The target is Elongation factor P.

Target sequence: MRLLLPAAMILLAAWPAEAQRGGPHDGTYVGHRVQECRRSGRSGAQLLTAEVHGATMTIPGFPGDRPMEASIDAGGAVRMPRLGTFGEGTGQIFEGPNNARRFTGSHPGRNDCQLTYDLLRRSPGRR

Starting minibinder sequence: DDVEFTFYDEEGKPIPFDEISPEMKYKIARHLIRFYLRKRKRYLEEGNLKKAADLLEKVEKYRGVVKAFEKEYL

Predicted complex (target, then binder):
Amino acid sequence: MRLLLPAAMILLAAWPAEAQRGGPHDGTYVGHRVQECRRSGRSGAQLLTAEVHGATMTIPGFPGDRPMEASIDAGGAVRMPRLGTFGEGTGQIFEGPNNARRFTGSHPGRNDCQLTYDLLRRSPGRR
Amino acid sequence: DDVEFTFYDEEGKPIPFDEISPEMKYKIARHLIRFYLRKRKRYLEEGNLKKAADLLEKVEKYRGVVKAFEKEYL
Repeated sequence: MRLLLPAAMILLAAWPAEAQRGGPHDGTYVGHRVQECRRSGRSGAQLLTAEVHGATMTIPGFPGDRPMEASIDAGGAVRMPRLGTFGEGTGQIFEGPNNARRFTGSHPGRNDCQLTYDLLRRSPGRR
Repeated sequence: DDVEFTFYDEEGKPIPFDEISPEMKYKIARHLIRFYLRKRKRYLEEGNLKKAADLLEKVEKYRGVVKAFEKEYL
């Protein structure tokens, strides 16, 4: 009895690492980010490609900025860092038929401005 | 004026609406309808009936884009 527990637990622990190489939301998300200002400032939409690997969504920044890395929880809730003059953002990955995924989210901004996202997963992640 | 809405590629370069894929045109047009309706509501609250009418023309333009896509693909 003494020799079975340590060896069996060590061997079983090594296998879960392969199951964590990707997550259910992995893939390439394509769509747009919209800046919308009610009274002043510029409004527009930018085509956007984001990548999800595990618990991280990598979202392009504004031109000249580094990409931002957003966190994804088990339920698909997304927390985004600040982007330029826009505050921290939140979003959600929604599941649909045929393994579809849609990300929507927003950052608040000053002067009645906000950023919003609407991205669809074009392709699931490979491994 | 302040009702202008610009489209940018992934590099941040302005692009014509006509160069966007049909599926993306559909998604952007649906967003623009909501955007212009919100702006129109604000101009109506401010009593600016001319700008409210101008924005309704934009709404009808993009409703046409949505209907054309639905007829061809859905």

Nothing here is measured: every structure and every effect on binding is a model's prediction.

Is binding impaired by S21E and F35G together?

Prediction: Not at all; modelled binding is enhanced. The binder's loop residue Glu21 grazes target His32, where serine has no steady contact, while Gly35 in the first helix gives up phenylalanine's packing against target Glu36 and Ser43. The binder shifts: its Phe7 meets target His32 and its Arg34 forms a salt bridge with target Glu36, though its Met24 and His31 lose some earlier contacts. Neither replacement can be credited alone. This candidate becomes the current lead.

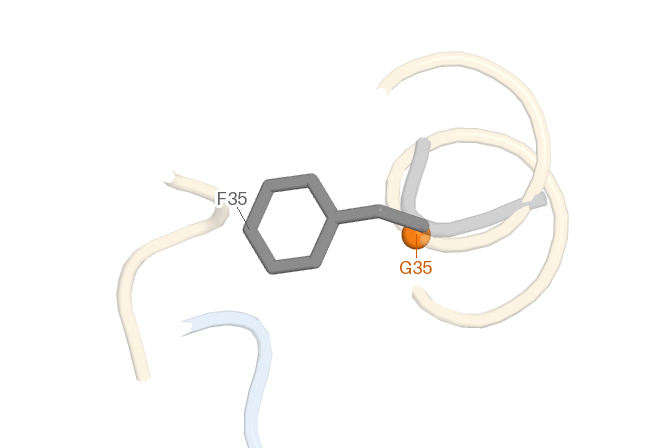
F35G, with the old binder laid onto the new pose; close-ups show old side chains in gray, new ones in orange and target residues in blue, though none is near enough here. In every panel, a dashed line is a polar contact in that particular model; the text counts only contacts that most of the models share.

How would Y8R, D9Y, M24G and R38P change the interaction with the target?

Prediction: They are expected to weaken it greatly. In the current lead, strand residue Tyr8 pairs its backbone with target Ala45 and Leu47, loop residue Asp9 makes a backbone hydrogen bond to target Gln46, and Met24 rests on target His32. The candidate cannot be placed reliably. Glycine and proline may destabilize the binder's first helix, but the causes cannot be separated.

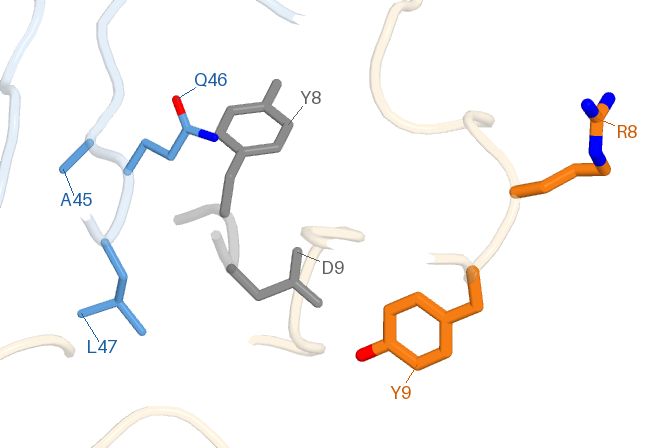
Y8R and D9Y, laid onto the earlier pose beside target Ala45, Gln46 and Leu47.

Would leaving F5Y out of the panel mean missing a better binder?

Prediction: No; predicted binding declines. Phe5, on the binder's strand, lies against target Ser43, Gly44 and Ala45, and the tyrosine version has no dependable pose. An added hydroxyl may be hard to accommodate so close to the target's backbone.

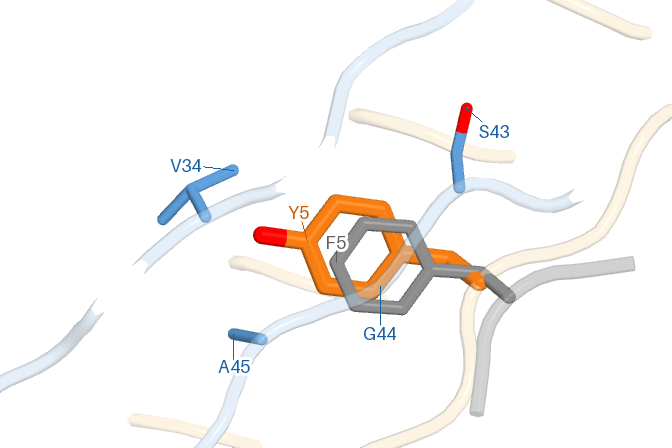
F5Y beside target Val34, Ser43, Gly44 and Ala45.

Would you expect H31E to help this binder engage the target?

Prediction: No, it is expected to hinder engagement. His31, in the binder's first helix, sits against target Ser43; with glutamate, the binder's placement is uncertain. Repulsion from nearby target Glu36 is a plausible cause.

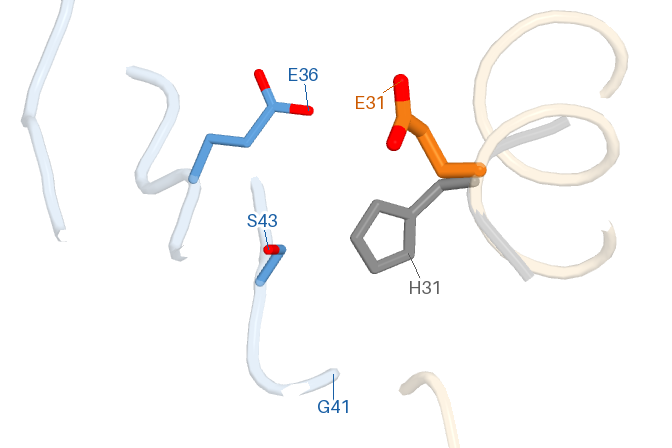
H31E, laid onto the earlier pose near target Glu36, Gly41 and Ser43.

Which label fits E4Q with F5Y: beneficial, detrimental or neutral?

Prediction: Detrimental, as modelled. On the binder's strand, Gln4 leans on target Arg42, which Glu4 only brushes, and Tyr5 keeps phenylalanine's contacts with target Ser43, Gly44 and Ala45. However, binder Arg34 loses its salt bridge to target Glu36. Tyrosine can apparently fit, but E4Q does not make up for it.

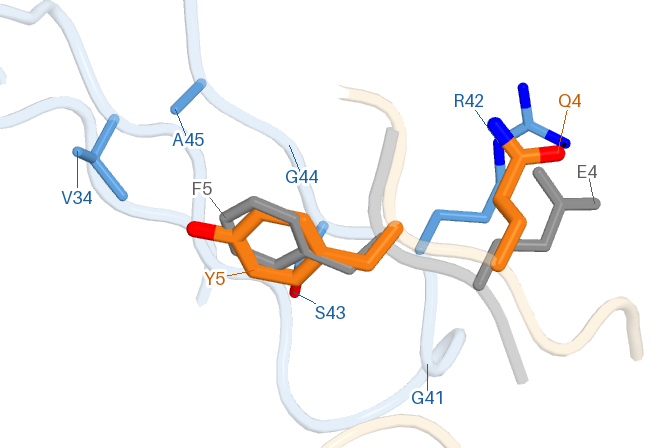
E4Q and F5Y with target Val34 and the stretch from Gly41 to Ala45.

Is the effect of F7V on affinity positive, negative or null?

Prediction: The computed effect is positive. Binder Phe7 touches target His32, Ala45 and Leu47, whereas Val7 keeps only Ala45, and binder Glu10 loses hydrogen bonds to target Gln46 and the Thr49 backbone. These contacts do not explain the gain; valine's preference for strands may steady this part of the binder. F7V joins the current lead.

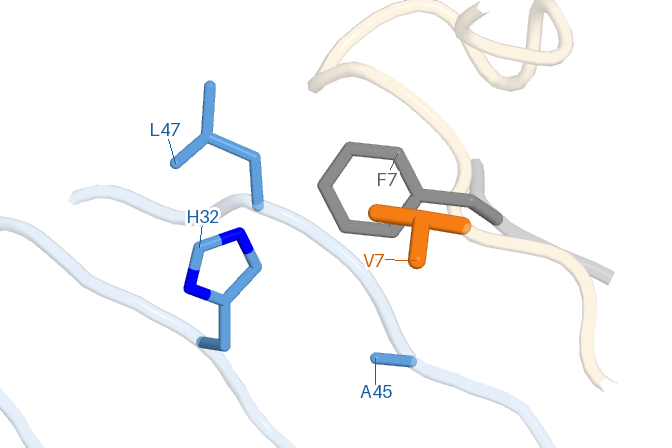
F7V beside target His32, Ala45 and Leu47.

Is binding impaired by R38Q?

Prediction: No, modelled binding is preserved. Arg38 in the binder's first helix only skims the target's own Arg38, and glutamine has no lasting contact, so little seems to be at stake in this pose. Binder Ile15 gains contact with target Leu47, but the replacement is not carried forward.

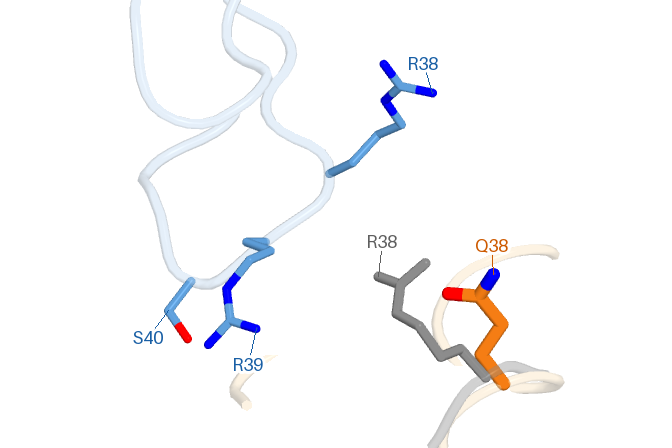
Binder R38Q near target Arg38, Arg39 and Ser40.

How would E10L and I28V change the interaction with the target?

Prediction: They are expected to strengthen it. In the binder's loop, Leu10 keeps glutamate's packing against target Leu47 and Leu48 but loses its hydrogen bond to Thr49. Binder position 28, in the first helix, has no steady contact before or after. The gain could come from nonpolar contact at the loop or from altered packing within the binder. Both replacements enter the current lead.

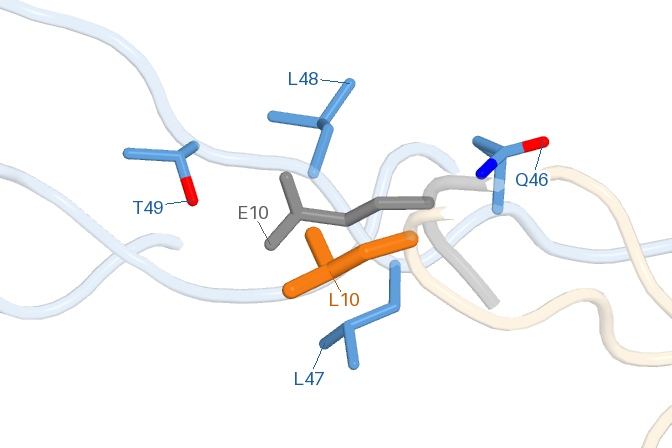
E10L beside target Gln46, Leu47, Leu48 and Thr49.

Would leaving out the candidate with F5L, D9E, L10I and E21L mean missing a better binder?

Prediction: No; predicted binding falls sharply. No reliable pose emerges. In the current lead, Phe5 covers target Val34 and Ser43 through Ala45, Asp9 and Leu10 hold target Gln46 through Leu48, and Glu21 brushes target His32. Losing the flat ring at position 5 is a reasonable suspect, though any of these replacements could contribute.

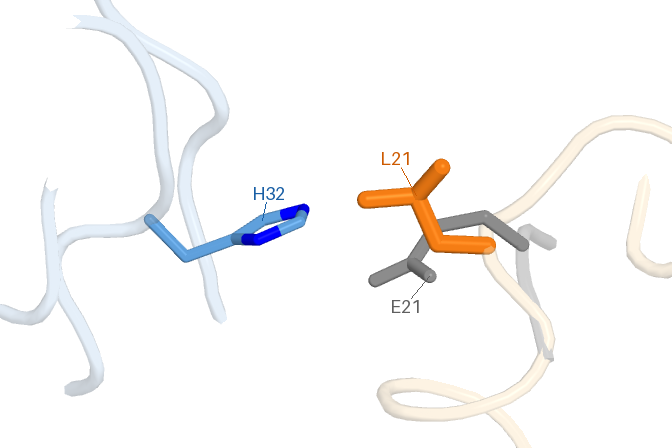
E21L, laid onto the earlier pose near target His32.

Would you expect L10E, K27T, K39F and E46K to help this binder engage the target?

Prediction: Yes, they are expected to help. Binder Glu10 returns, hydrogen bonding to target Gln46 and Thr49 while still lying against Leu47 and Leu48. In the binder's first helix, Phe39 settles onto target Ser40 and Gly41, where lysine has no steady hold. Thr27 trades a faint contact with target Asp118 for one with His32, and binder position 46 stays out of contact.

The pose also shifts and the strand pairing extends: binder Glu4 bonds backbone to backbone with target Gly41 and Ser43, as does binder Thr6 with Ser43. Binder Val7 and Met24 leave target Ala45. The longer pairing may explain the gain, but no single replacement is isolated. All four pass into the current lead.

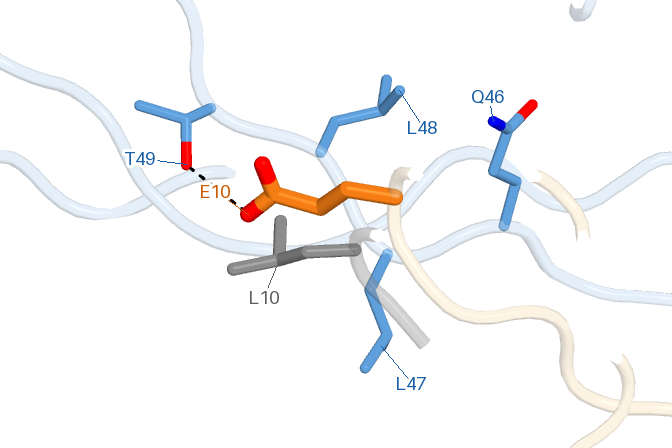
L10E beside target Gln46, Leu47, Leu48 and Thr49.

Which label fits M24Q with H31Y: beneficial, detrimental or neutral?

Prediction: Neutral, as modelled. In the binder's first helix, Gln24 exchanges methionine's contact with target His32 for Val30, Gly31 and Leu47, and hydrogen bonds to the target backbone at Gly31 and Leu48. Binder Tyr31 keeps histidine's contact with target Val34, adding Glu36 and a hydrogen bond to Ser43. Losses elsewhere may offset this, including binder Glu10's bond to target Gln46 and binder Phe39's contact with target Ser40. The current lead stays.

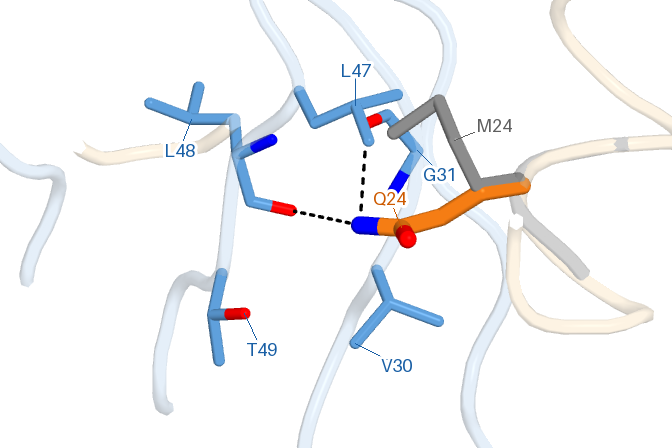
M24Q, with the old binder laid onto the new pose, near target Val30, Gly31, Leu47 and Leu48.

Is the effect of G35F on affinity positive, negative or null?

Prediction: The computed effect is positive. Restoring phenylalanine lets the binder's first helix rest on target Ser43, which glycine does not reach. Binder Thr27 also gains contact with target Leu120, and binder Arg30 with target Arg102. The ring probably fills a gap, so the earlier gain from S21E with F35G need not reflect any preference for glycine. Phe35 joins the current lead.

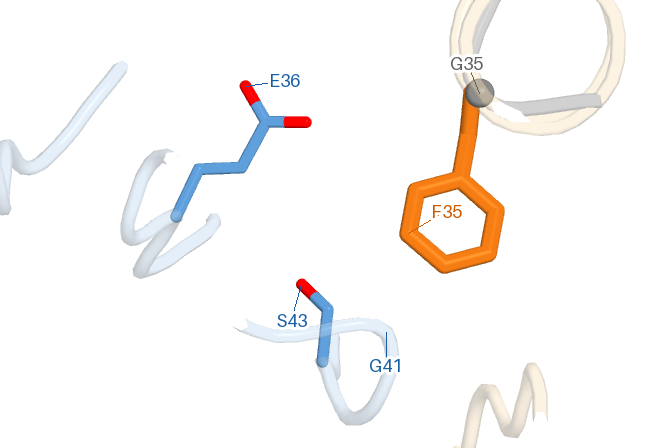
G35F, with the old binder laid onto the new pose, near target Glu36, Gly41 and Ser43.

Is binding impaired by E4D and F35W together?

Prediction: No, it is predicted to be preserved. Binder Asp4 keeps the backbone pairing with target Gly41 and Ser43, although the shorter acid touches target Arg42 without glutamate's salt bridge. Binder Trp35 spreads beyond target Ser43 to Glu36 and Gly41. Both may be tolerated, or a loss and a gain may cancel. Neither is carried forward.

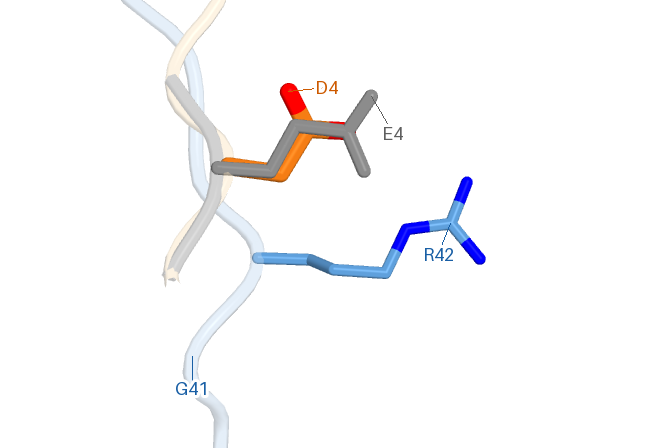
E4D beside target Gly41 and Arg42.

How would E21F, H31Y, F35H and F39R change the interaction with the target?

Prediction: They are expected to weaken it. Binder Phe21 cannot make glutamate's salt bridge to target Arg122. Along the binder's helix, Tyr31 still meets target Val34 and Glu36, but His35 only grazes target Ser43, and Arg39 loses phenylalanine's hold on target Ser40 and Gly41. Binder Glu4 also loses its backbone pairing and salt bridge, suggesting that the helix's phenylalanines may help seat the strand.

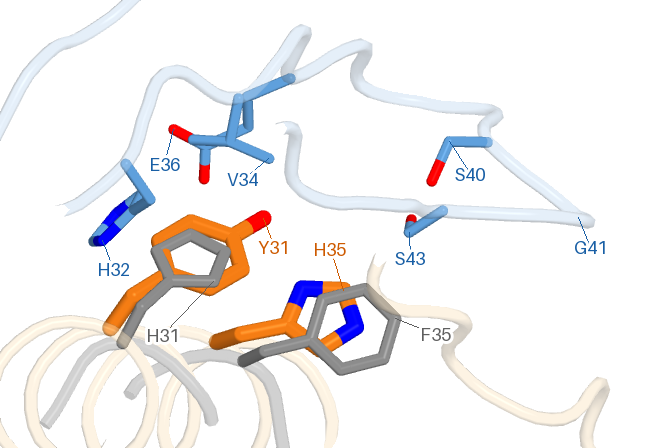
H31Y and F35H near target His32, Val34, Glu36 and Ser43.

Would leaving out the candidate with F5Q, E10F, E11Q and R38I mean missing a better binder?

Prediction: No; predicted binding is far weaker. The candidate has no trustworthy placement. Polar glutamine replaces the binder's Phe5 ring, Phe10 cannot reproduce glutamate's hydrogen bonds to target Thr49, and Ile38 cannot form the salt bridge that binder Arg38 now makes with target Glu36. The binder's loop residue Glu11 only brushes target Gln46 and Pro63, so it may matter less.

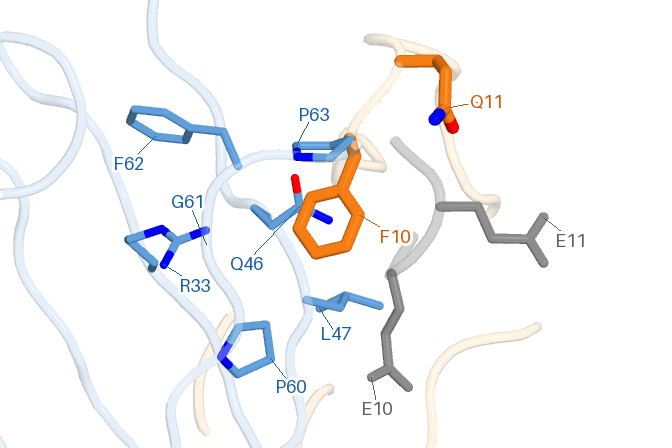
E10F and E11Q, laid onto the earlier pose near target Arg33, Gln46, Leu47 and Pro63.

Would you expect E4I and I20R to help this binder engage the target?

Prediction: No, they are expected to hinder it severely. In the current lead, Glu4 pairs with the target backbone and forms a salt bridge with target Arg42, while loop residue Ile20 nestles against target Leu47. The candidate's pose is unresolved. Removing a charge pair and putting a charge into a nonpolar contact could each be costly.

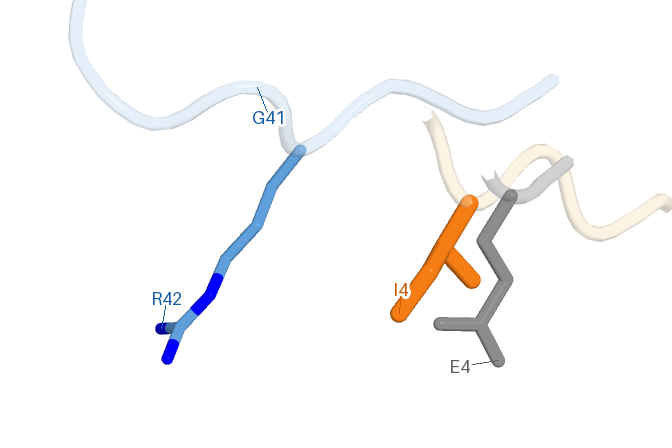
E4I beside target Gly41 and Arg42.

Which candidate ranks best overall?

Prediction: The one produced by G35F, with predicted binding far better than the start and a confidently modelled interface. It carries F7V, S21E, K27T, I28V, K39F and E46K, with Glu10 and Phe35 restored.

Final sequence: DDVEFTVYDEEGKPIPFDEIEPEMKYTVARHLIRFYLRFRKRYLEKGNLKKAADLLEKVEKYRGVVKAFEKEYL

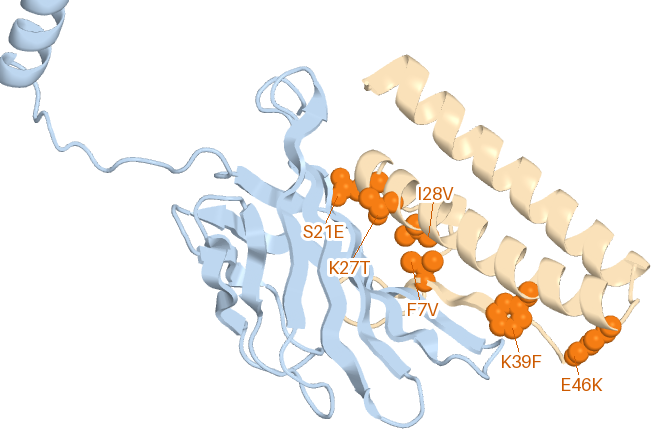
The final complex, with the target in pale blue, the binder in pale orange and side chains that differ from the start as orange spheres.

What does this target want from a binder?

The predictions favor a binder strand whose backbone, at positions 4, 6 and 8, pairs with the target from Gly41 to Leu47. On that strand they favor an acid at 4 near target Arg42, phenylalanine at 5, and valine over phenylalanine at 7. Binder position 10 should lie against target Leu47 and Leu48; leucine can do so, while glutamate also bonds to target Thr49.

Along the binder's first helix, they favor a large aromatic ring at 35 over target Ser43. With less direct support, they also favor Phe39 on target Ser40 and Gly41, His31 against target Val34, and a nonpolar loop residue at 20 against target Leu47. The best design adds salt bridges from its Glu21, Glu23, Arg30 and Arg38 to target Arg122, Arg126, Asp118 and Glu36, respectively.

The predictions disfavor tyrosine at binder position 5 and glutamate at 31. Combined replacements also argue against removing the ring at 5, putting proline in the first helix, or pairing isoleucine at 4 with arginine at 20. Extra contacts alone do not ensure better predicted binding.